User: A binder for this site has to pair with an exposed strand and cover the nonpolar patch beside it, while accommodating the charged and polar groups around both. The target is a tyrosine specific protein phosphatases domain-containing protein from Holophagaceae.

Target sequence: MLPLALLLPPALVAPEAPRPVLVEPRPGLYVLNGAPTAEIYRLVKQRHITHVIDFRTDAELGPEGVLENERIQELGSVYMRYALAEAPPAPDFVSIRALLQGLPAGSRVLVHCATGNRAAAAICPWLVLDRGMALPAALETCRQAGMRVARTDEAVRTYLGGI

Starting minibinder, 93 residues: MRRRSRRRFVLRISLEPFLEKSGDLKDFIKKLEDAEDAEELEEVFDEIEEKYGDPGPDRPGGFRIEIFYFKPNADRVAAFILNLLRAMLKAAK

Co-folded model of the target and the binder:
Amino acid sequence: MLPLALLLPPALVAPEAPRPVLVEPRPGLYVLNGAPTAEIYRLVKQRHITHVIDFRTDAELGPEGVLENERIQELGSVYMRYALAEAPPAPDFVSIRALLQGLPAGSRVLVHCATGNRAAAAICPWLVLDRGMALPAALETCRQAGMRVARTDEAVRTYLGGI
Amino acid sequence: MRRRSRRRFVLRISLEPFLEKSGDLKDFIKKLEDAEDAEELEEVFDEIEEKYGDPGPDRPGGFRIEIFYFKPNADRVAAFILNLLRAMLKAAK
């Protein structure tokens, strides 16, 4: 007596939540486009991630989310948390640029939030101002990495317009 | 009675004061540069947290970073904090 799932190829097994997509806008910097499911721990091992930056608030951490700091530390990485609003004010972008600039040489970084929206937006000013990417290319890169909420996109463009 | 189930540390820093002042940043940069081992580094981390730690609730836009690490990674954390303070010093003007 076998479960029906055992009679199907792995690719045809019952639908599950979409797997997050890992995007690498710059060598060694990874943006998780999607929810930080348990899959992130496999990605941390596979990509030799040295630092994880979690942009979620405490309220967004579910039973699994509150364990992430310990699990990342057990994998030999550093876990950092910086709560970010969906429409971040300019000082948050200044702080995030400093965080990204502060990563030691050789660091391999995973940034994520609950969905990927804020994480993708968080790196966008850094791509332009600190890595020299042209603004249209940086916005396209971040939108493809998961930046999708209008007010988040507007916050990025406002910060960069204020130079 | 000693508790040794886990060797992890948490450093909590409010970033807001760094946006408004530059004096203490230079002092901590020098202390981090001068530290010779993980124990000295963590003494500096304690000083930074004592001065700039924020025990308040986590909130969006609070300009707080929380760093979770095991002691063998203290030099990696120090390198990060050092570069962070240097970047904030430049931004503070």

How do the two fit together?

Model: The structures and binding effects described here all come from prediction, not measurement. The binder's second strand pairs with the target's, with backbone hydrogen bonds from binder E66 to target R81 and from binder F68 to target Y79. Binder I65 and I67, together with F80 from the third helix, gather around target M80. Each step makes substitutions in the baseline, meaning the best binder so far.

User: For the R59K and I65K variant, which way does binding move?

Model: Sharply downward, in the prediction. Binder R59, in a loop, only grazes target A83, while I65 rests against target M80 and L99. The variant has no reliable bound arrangement. Burying a lysine charge is a plausible cause, though the two substitutions are not separated.

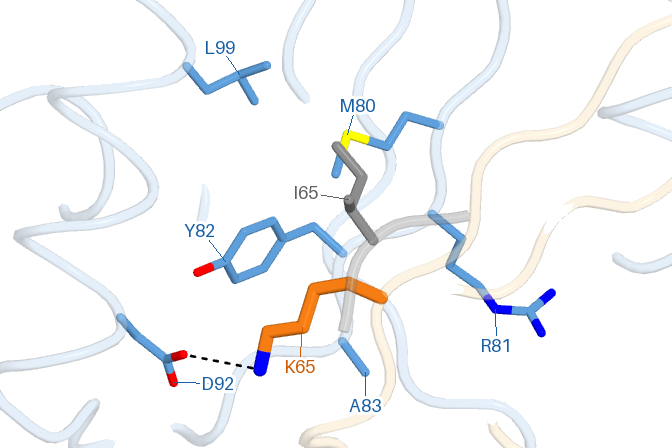
I65K near target M80, Y82 and L99, with the old side chain gray, the new one orange and target residues blue. Throughout, dashed lines are the polar contacts of just the one model drawn; the description keeps to bonds found in a majority of the models.

User: What happens to binding with E66Y and Y69L?

Model: It is predicted to get much weaker. On the pairing strand, binder E66 forms a salt bridge with target R81, and the backbone of Y69 hydrogen-bonds to target Q73. Tyrosine cannot keep that charge pair, which may contribute, but the variant's placement is too uncertain to read new contacts.

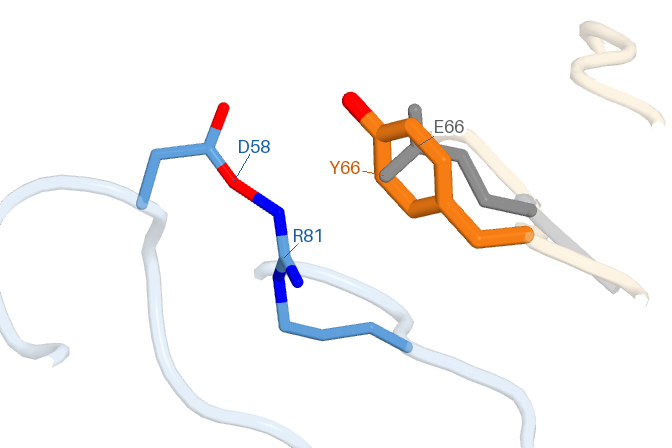
E66Y beside target D58 and R81.

User: Do L19P and D58E leave affinity intact?

Model: Yes, predicted affinity is about the same. Binder L19 brushes target P91 and V94, while binder D58 hydrogen-bonds to the backbone of target D58, close to its like charge. Neither new loop residue keeps a steady contact, suggesting these interactions add little on balance. The starting design remains the baseline.

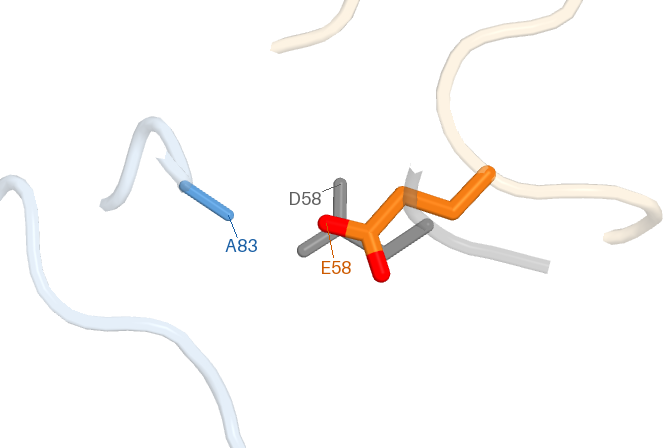
D58E near target A83, with the old binder laid onto the new pose.

User: If I introduce L15F and I65L, does binding go down?

Model: No, predicted binding goes up, and this becomes the baseline. Loop residue 15 leaves target Y82 to lie against target V94, S95 and A98. Binder L65 keeps the contacts with target M80 and L99, and binder F63 moves from target P91 to L99. The larger ring at 15 may cover the target helix better, but either substitution could be responsible.

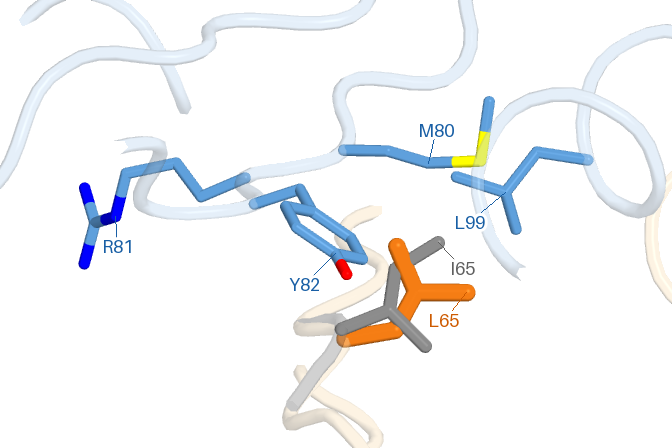
I65L among target M80, R81, Y82 and L99.

User: How would F68Q change the interaction?

Model: It would weaken it greatly, by prediction. The ring of binder F68 spreads across target N69, Q73, Y79 and R81. Glutamine keeps the backbone bond to target Y79 but packs only against N69, and binder F63 loses target L99. Strand pairing apparently needs support from side-chain packing.

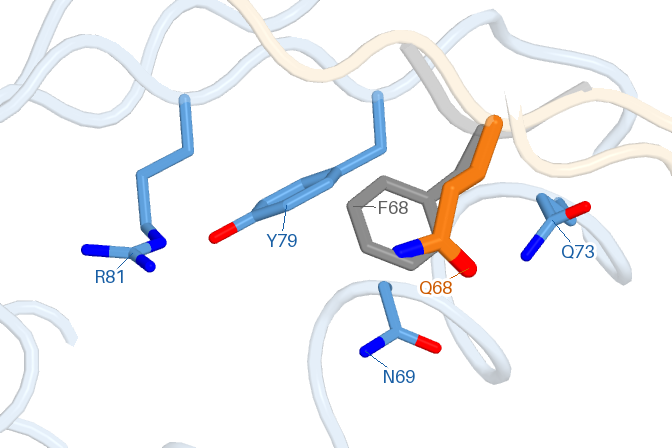
F68Q with target N69, Q73, Y79 and R81.

User: In which direction do E66K and V77F take binding?

Model: Computed binding deteriorates steeply. Binder K66 gains a salt bridge to target D58, but now faces target R81 as a like charge. In the third helix, F77 loses the contact valine makes with target V78. The whole binder shifts, giving up some nonpolar packing. Repulsion, added bulk or both could be responsible.

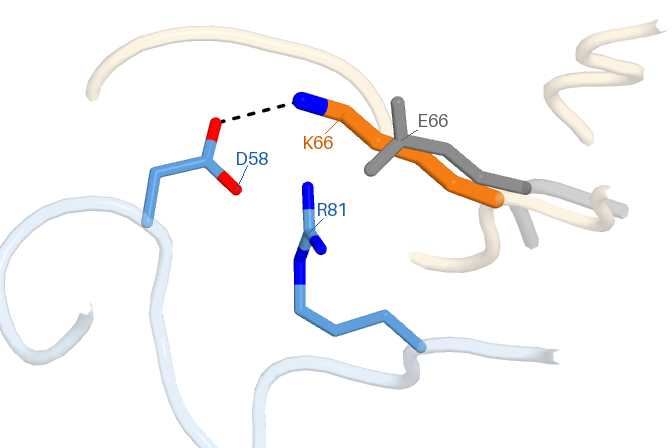
E66K alongside target D58 and R81.

User: What happens if we go with I67K and N73R?

Model: Modelled binding gets far weaker. Binder I67 sits against target M80, and loop residue N73 hydrogen-bonds to the backbone of target G76. With long, charged side chains at both positions, no dependable pose emerges. Lysine is probably a poor neighbour for the nonpolar methionine.

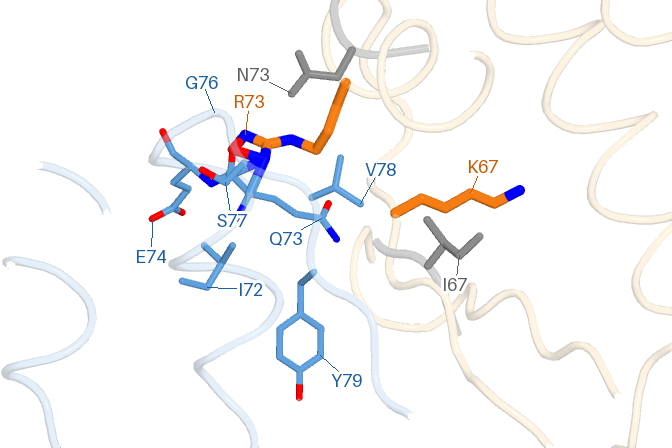
N73R and I67K near target Q73, G76, V78 and Y79.

User: Does affinity stay intact with R6N?

Model: Yes, it is expected to stay roughly level. Binder R6, on the first strand, lies against target E70 and Q73 and forms a salt bridge with target E74. The shorter asparagine hardly reaches that helix. Water competes for exposed charges, which may explain why the bridge is dispensable. The baseline keeps R6.

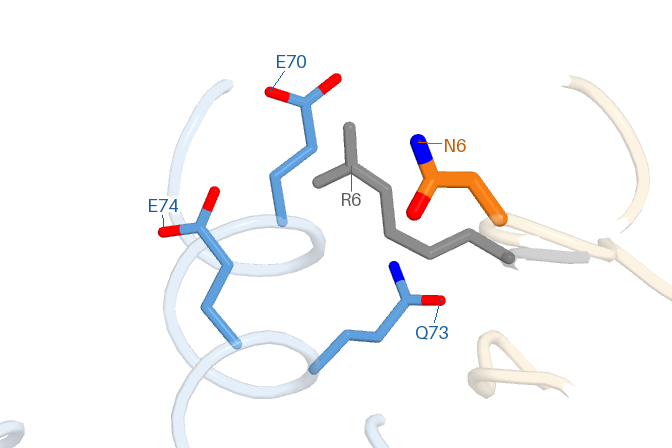
R6N facing target E70, Q73 and E74.

User: So with F68Y and F70M, does binding drop?

Model: No, it rises in the prediction, and both substitutions join the baseline. Binder Y68 retains the strand pairing and the packing against target N69, Q73 and Y79, though not R81. Further along the strand, M70 touches target Q73, where phenylalanine also reaches G76. These contacts do not explain the gain or show which substitution supplies it.

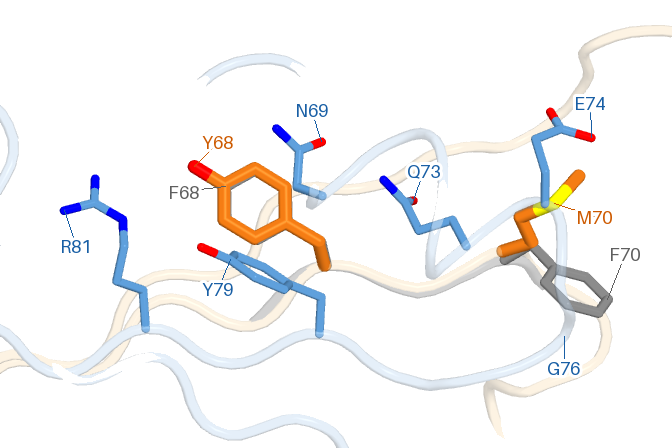
F68Y and F70M with target N69, Q73, G76 and Y79.

User: How would R7V and N73S affect the interaction?

Model: They are predicted to weaken it severely. Binder R7, on the first strand, only skims target Q73, whereas binder N73 hydrogen-bonds to the backbone of target G76. Neither replacement holds a steady contact. Serine may be too short to make that bond, although an effect of the valine cannot be excluded.

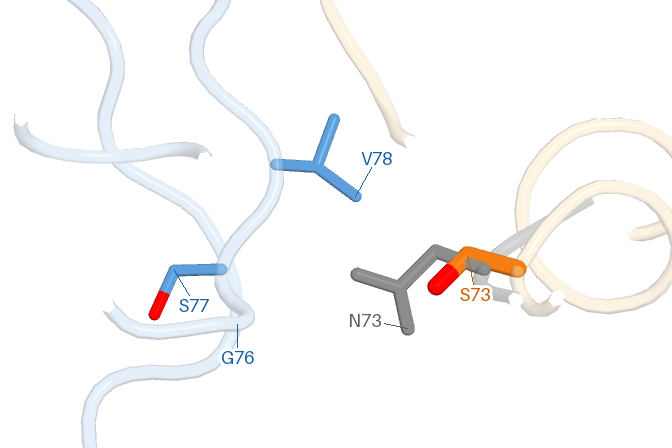
N73S near target G76, S77 and V78.

User: For F63Y and Y68N, is there a change in either direction?

Model: Essentially none is predicted, so the baseline stands. Strand residue 63 trades target Y82 and S95 for P91. Binder N68 keeps the strand pairing, still packs against target N69, Q73 and Y79, and adds hydrogen bonds to target N69 and the Y79 backbone. A ring at 68 thus seems optional here, perhaps because asparagine preserves contacts that glutamine loses.

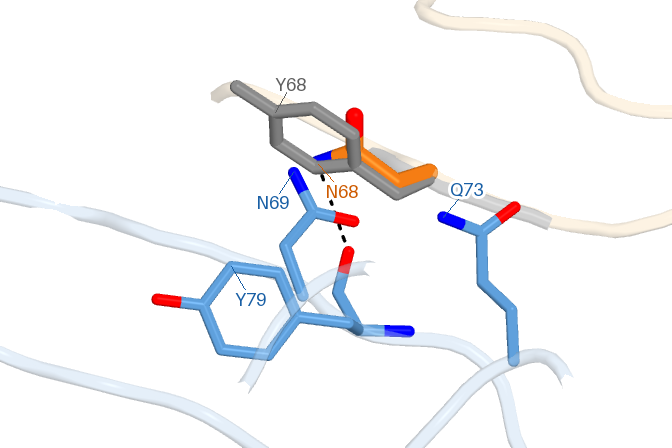
Y68N against target N69, Q73 and Y79.

User: What does I67S do to binding?

Model: Predicted binding gets much weaker. Serine loses the contact with target M80 and only grazes target Q73. The binder shifts, and its L65 comes away from target L99. As a lone substitution, this is good evidence that nonpolar bulk at 67 helps seat the strand.

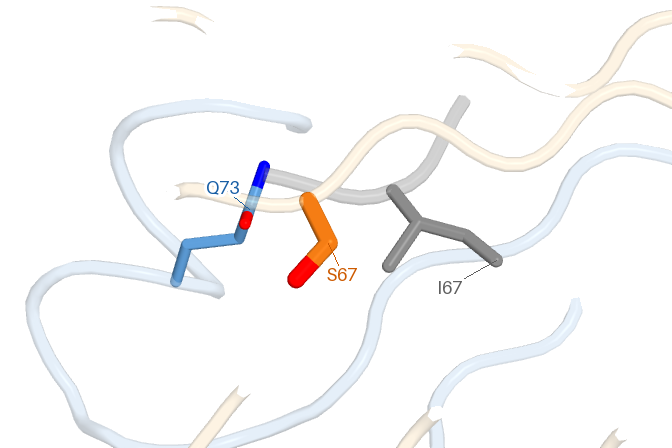
I67S near target Q73, with the old binder laid onto the new pose.

User: Is affinity preserved with N73W and F80R?

Model: No, computed affinity falls a long way. Binder F80 nestles among target M80, L99, G102 and L103, and binder N73 bonds to the backbone of target G76. The variant cannot be placed with confidence. Arginine would bring charge into a nonpolar hollow, and tryptophan lacks asparagine's small amide, so either could be at fault.

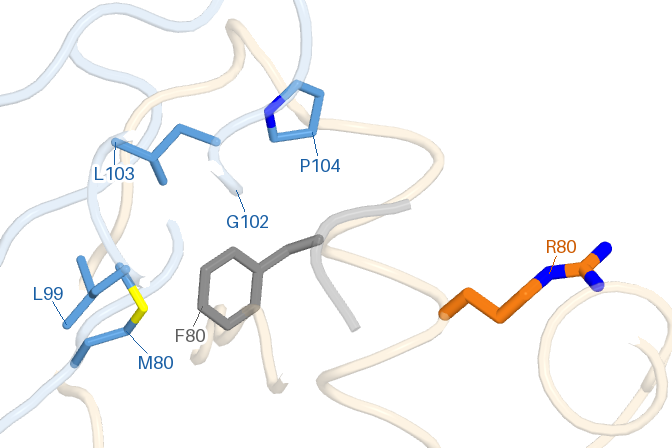
F80R among target M80, L99, G102 and L103, with the variant laid onto the earlier design's pose.

User: If I introduce A79E, does binding fall?

Model: No, it is predicted to go up, and E79 enters the baseline. This third-helix position rests against target P104 as either alanine or glutamate, while binder R76 loses a contact with target V78. No new salt bridge appears, and the contacts leave the improvement unexplained.

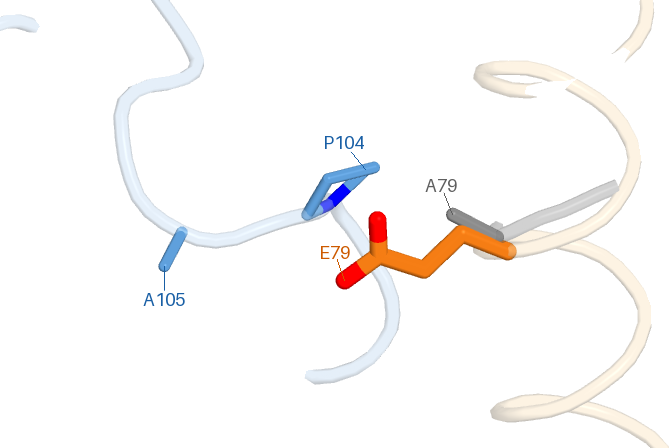
A79E beside target P104 and A105.

User: How would R64T and I67V alter the interaction?

Model: They would be expected to weaken it. Threonine at strand position 64 removes a like charge near target R81, but scarcely touches that residue or target Y82. Binder V67 still meets target M80, while binder N73 loses its packing against target V78. Valine, one carbon smaller, may fill the space less well, though its effect is not isolated.

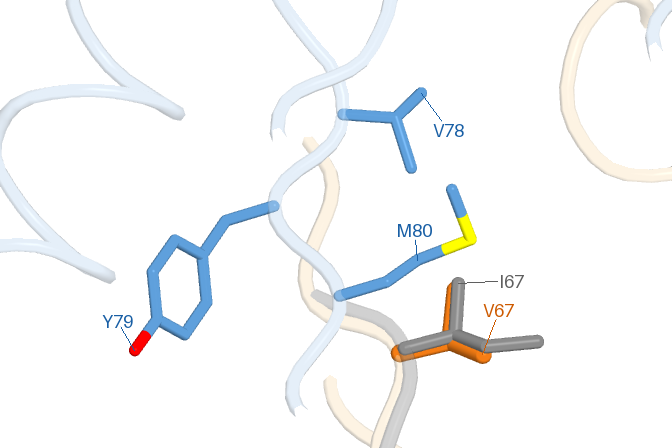
I67V with target V78, Y79 and M80.

User: Which way does binding go for F63E?

Model: Neither way to speak of, in the prediction, and the baseline keeps F63. Glutamate touches target P91 in place of Y82 and S95, and the backbone of binder I13 gains a hydrogen bond to target S95. Tyrosine makes the same move to P91, so position 63 appears to have room for alternatives.

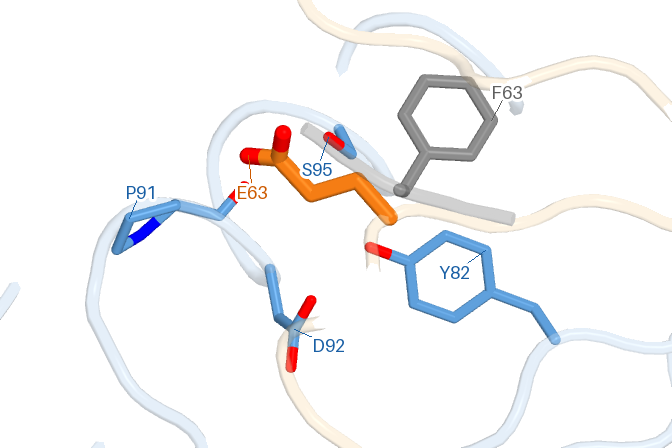
F63E near target Y82, P91 and S95.

User: What happens with R6L and I67N?

Model: Modelled binding weakens greatly. Binder L6 gives up the salt bridges to target E70 and E74. Binder N67 leaves target M80 for Q73 and Y79 and hydrogen-bonds to the backbone of target S77. The binder shifts, gaining polar contacts while its L65 loses target Y82 and L99. Since R6N is tolerated and I67S is not, position 67 is the likelier cause.

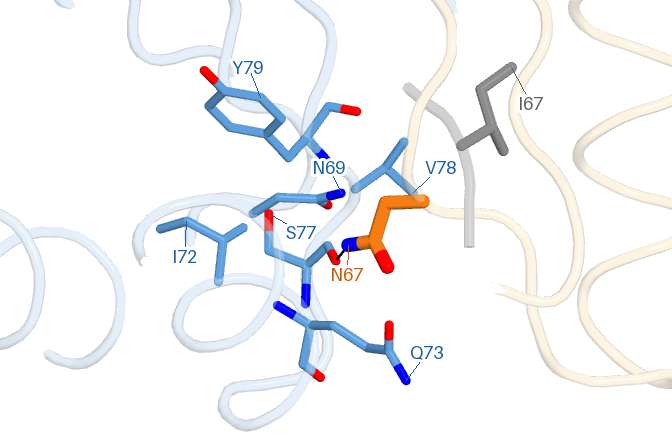
I67N near target Q73, S77 and Y79, with the old binder laid onto the new pose.

User: Does M70H leave affinity intact?

Model: No, predicted affinity drops sharply. Histidine keeps methionine's contact with target Q73, adds a hydrogen bond to its backbone and reaches target E74, so the contacts do not account for the loss. One possibility is that stripping water from the polar ring costs more than the bond returns.

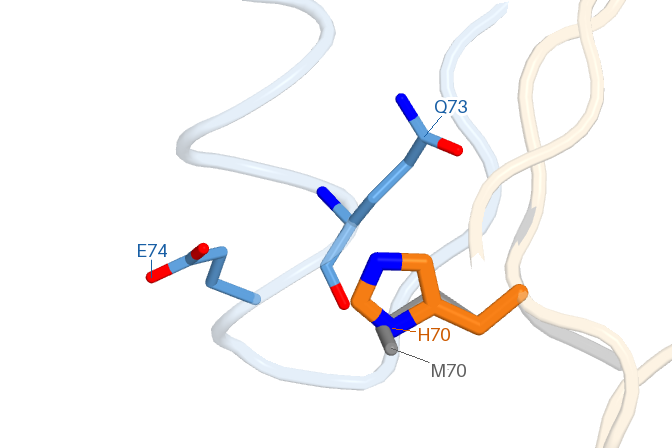
M70H beside target Q73 and E74.

User: Which design comes out best overall?

Model: The baseline carrying L15F, I65L, F68Y, F70M and A79E. It is predicted to bind far better than the start, with a confidently modelled interface.

Its sequence: MRRRSRRRFVLRISFEPFLEKSGDLKDFIKKLEDAEDAEELEEVFDEIEEKYGDPGPDRPGGFRLEIYYMKPNADRVAEFILNLLRAMLKAAK

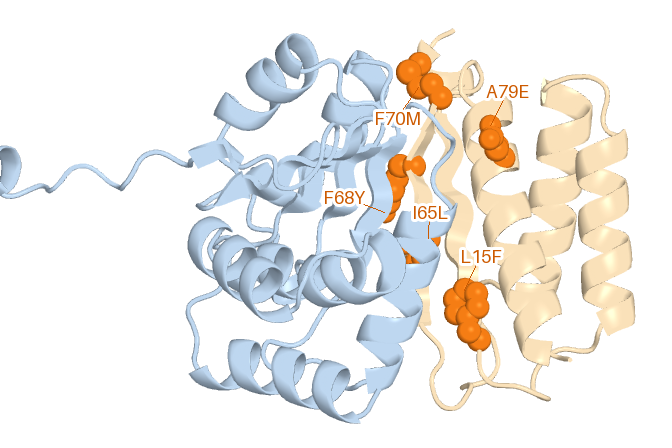
The whole final complex, with the target pale blue, the binder pale orange and side chains that differ from the start as orange spheres.

User: What does this target want from a binder?

Model: The predictions favor a strand paired with target Y79 and R81, backed by nonpolar side chains over target M80 and L99. Binder L65, I67 and F80 form that core, with the clearest evidence for isoleucine at 67, and F15 extends it toward target A98.

Around the core, they favor glutamate at binder 66 opposite target R81, asparagine at 73 reaching the backbone of target G76, and a side chain at 68 that spans target N69, Q73 and Y79. Methionine is preferred to histidine at binder 70, and glutamate to alanine at 79, for reasons that remain uncertain. Binder positions 6 and 63 look more forgiving.

They argue against charge at binder 65, 67 or 80, although those substitutions all come paired with others, and against a small or polar residue at 67. Extra hydrogen bonds and salt bridges are not predicted to make up for losing the nonpolar core.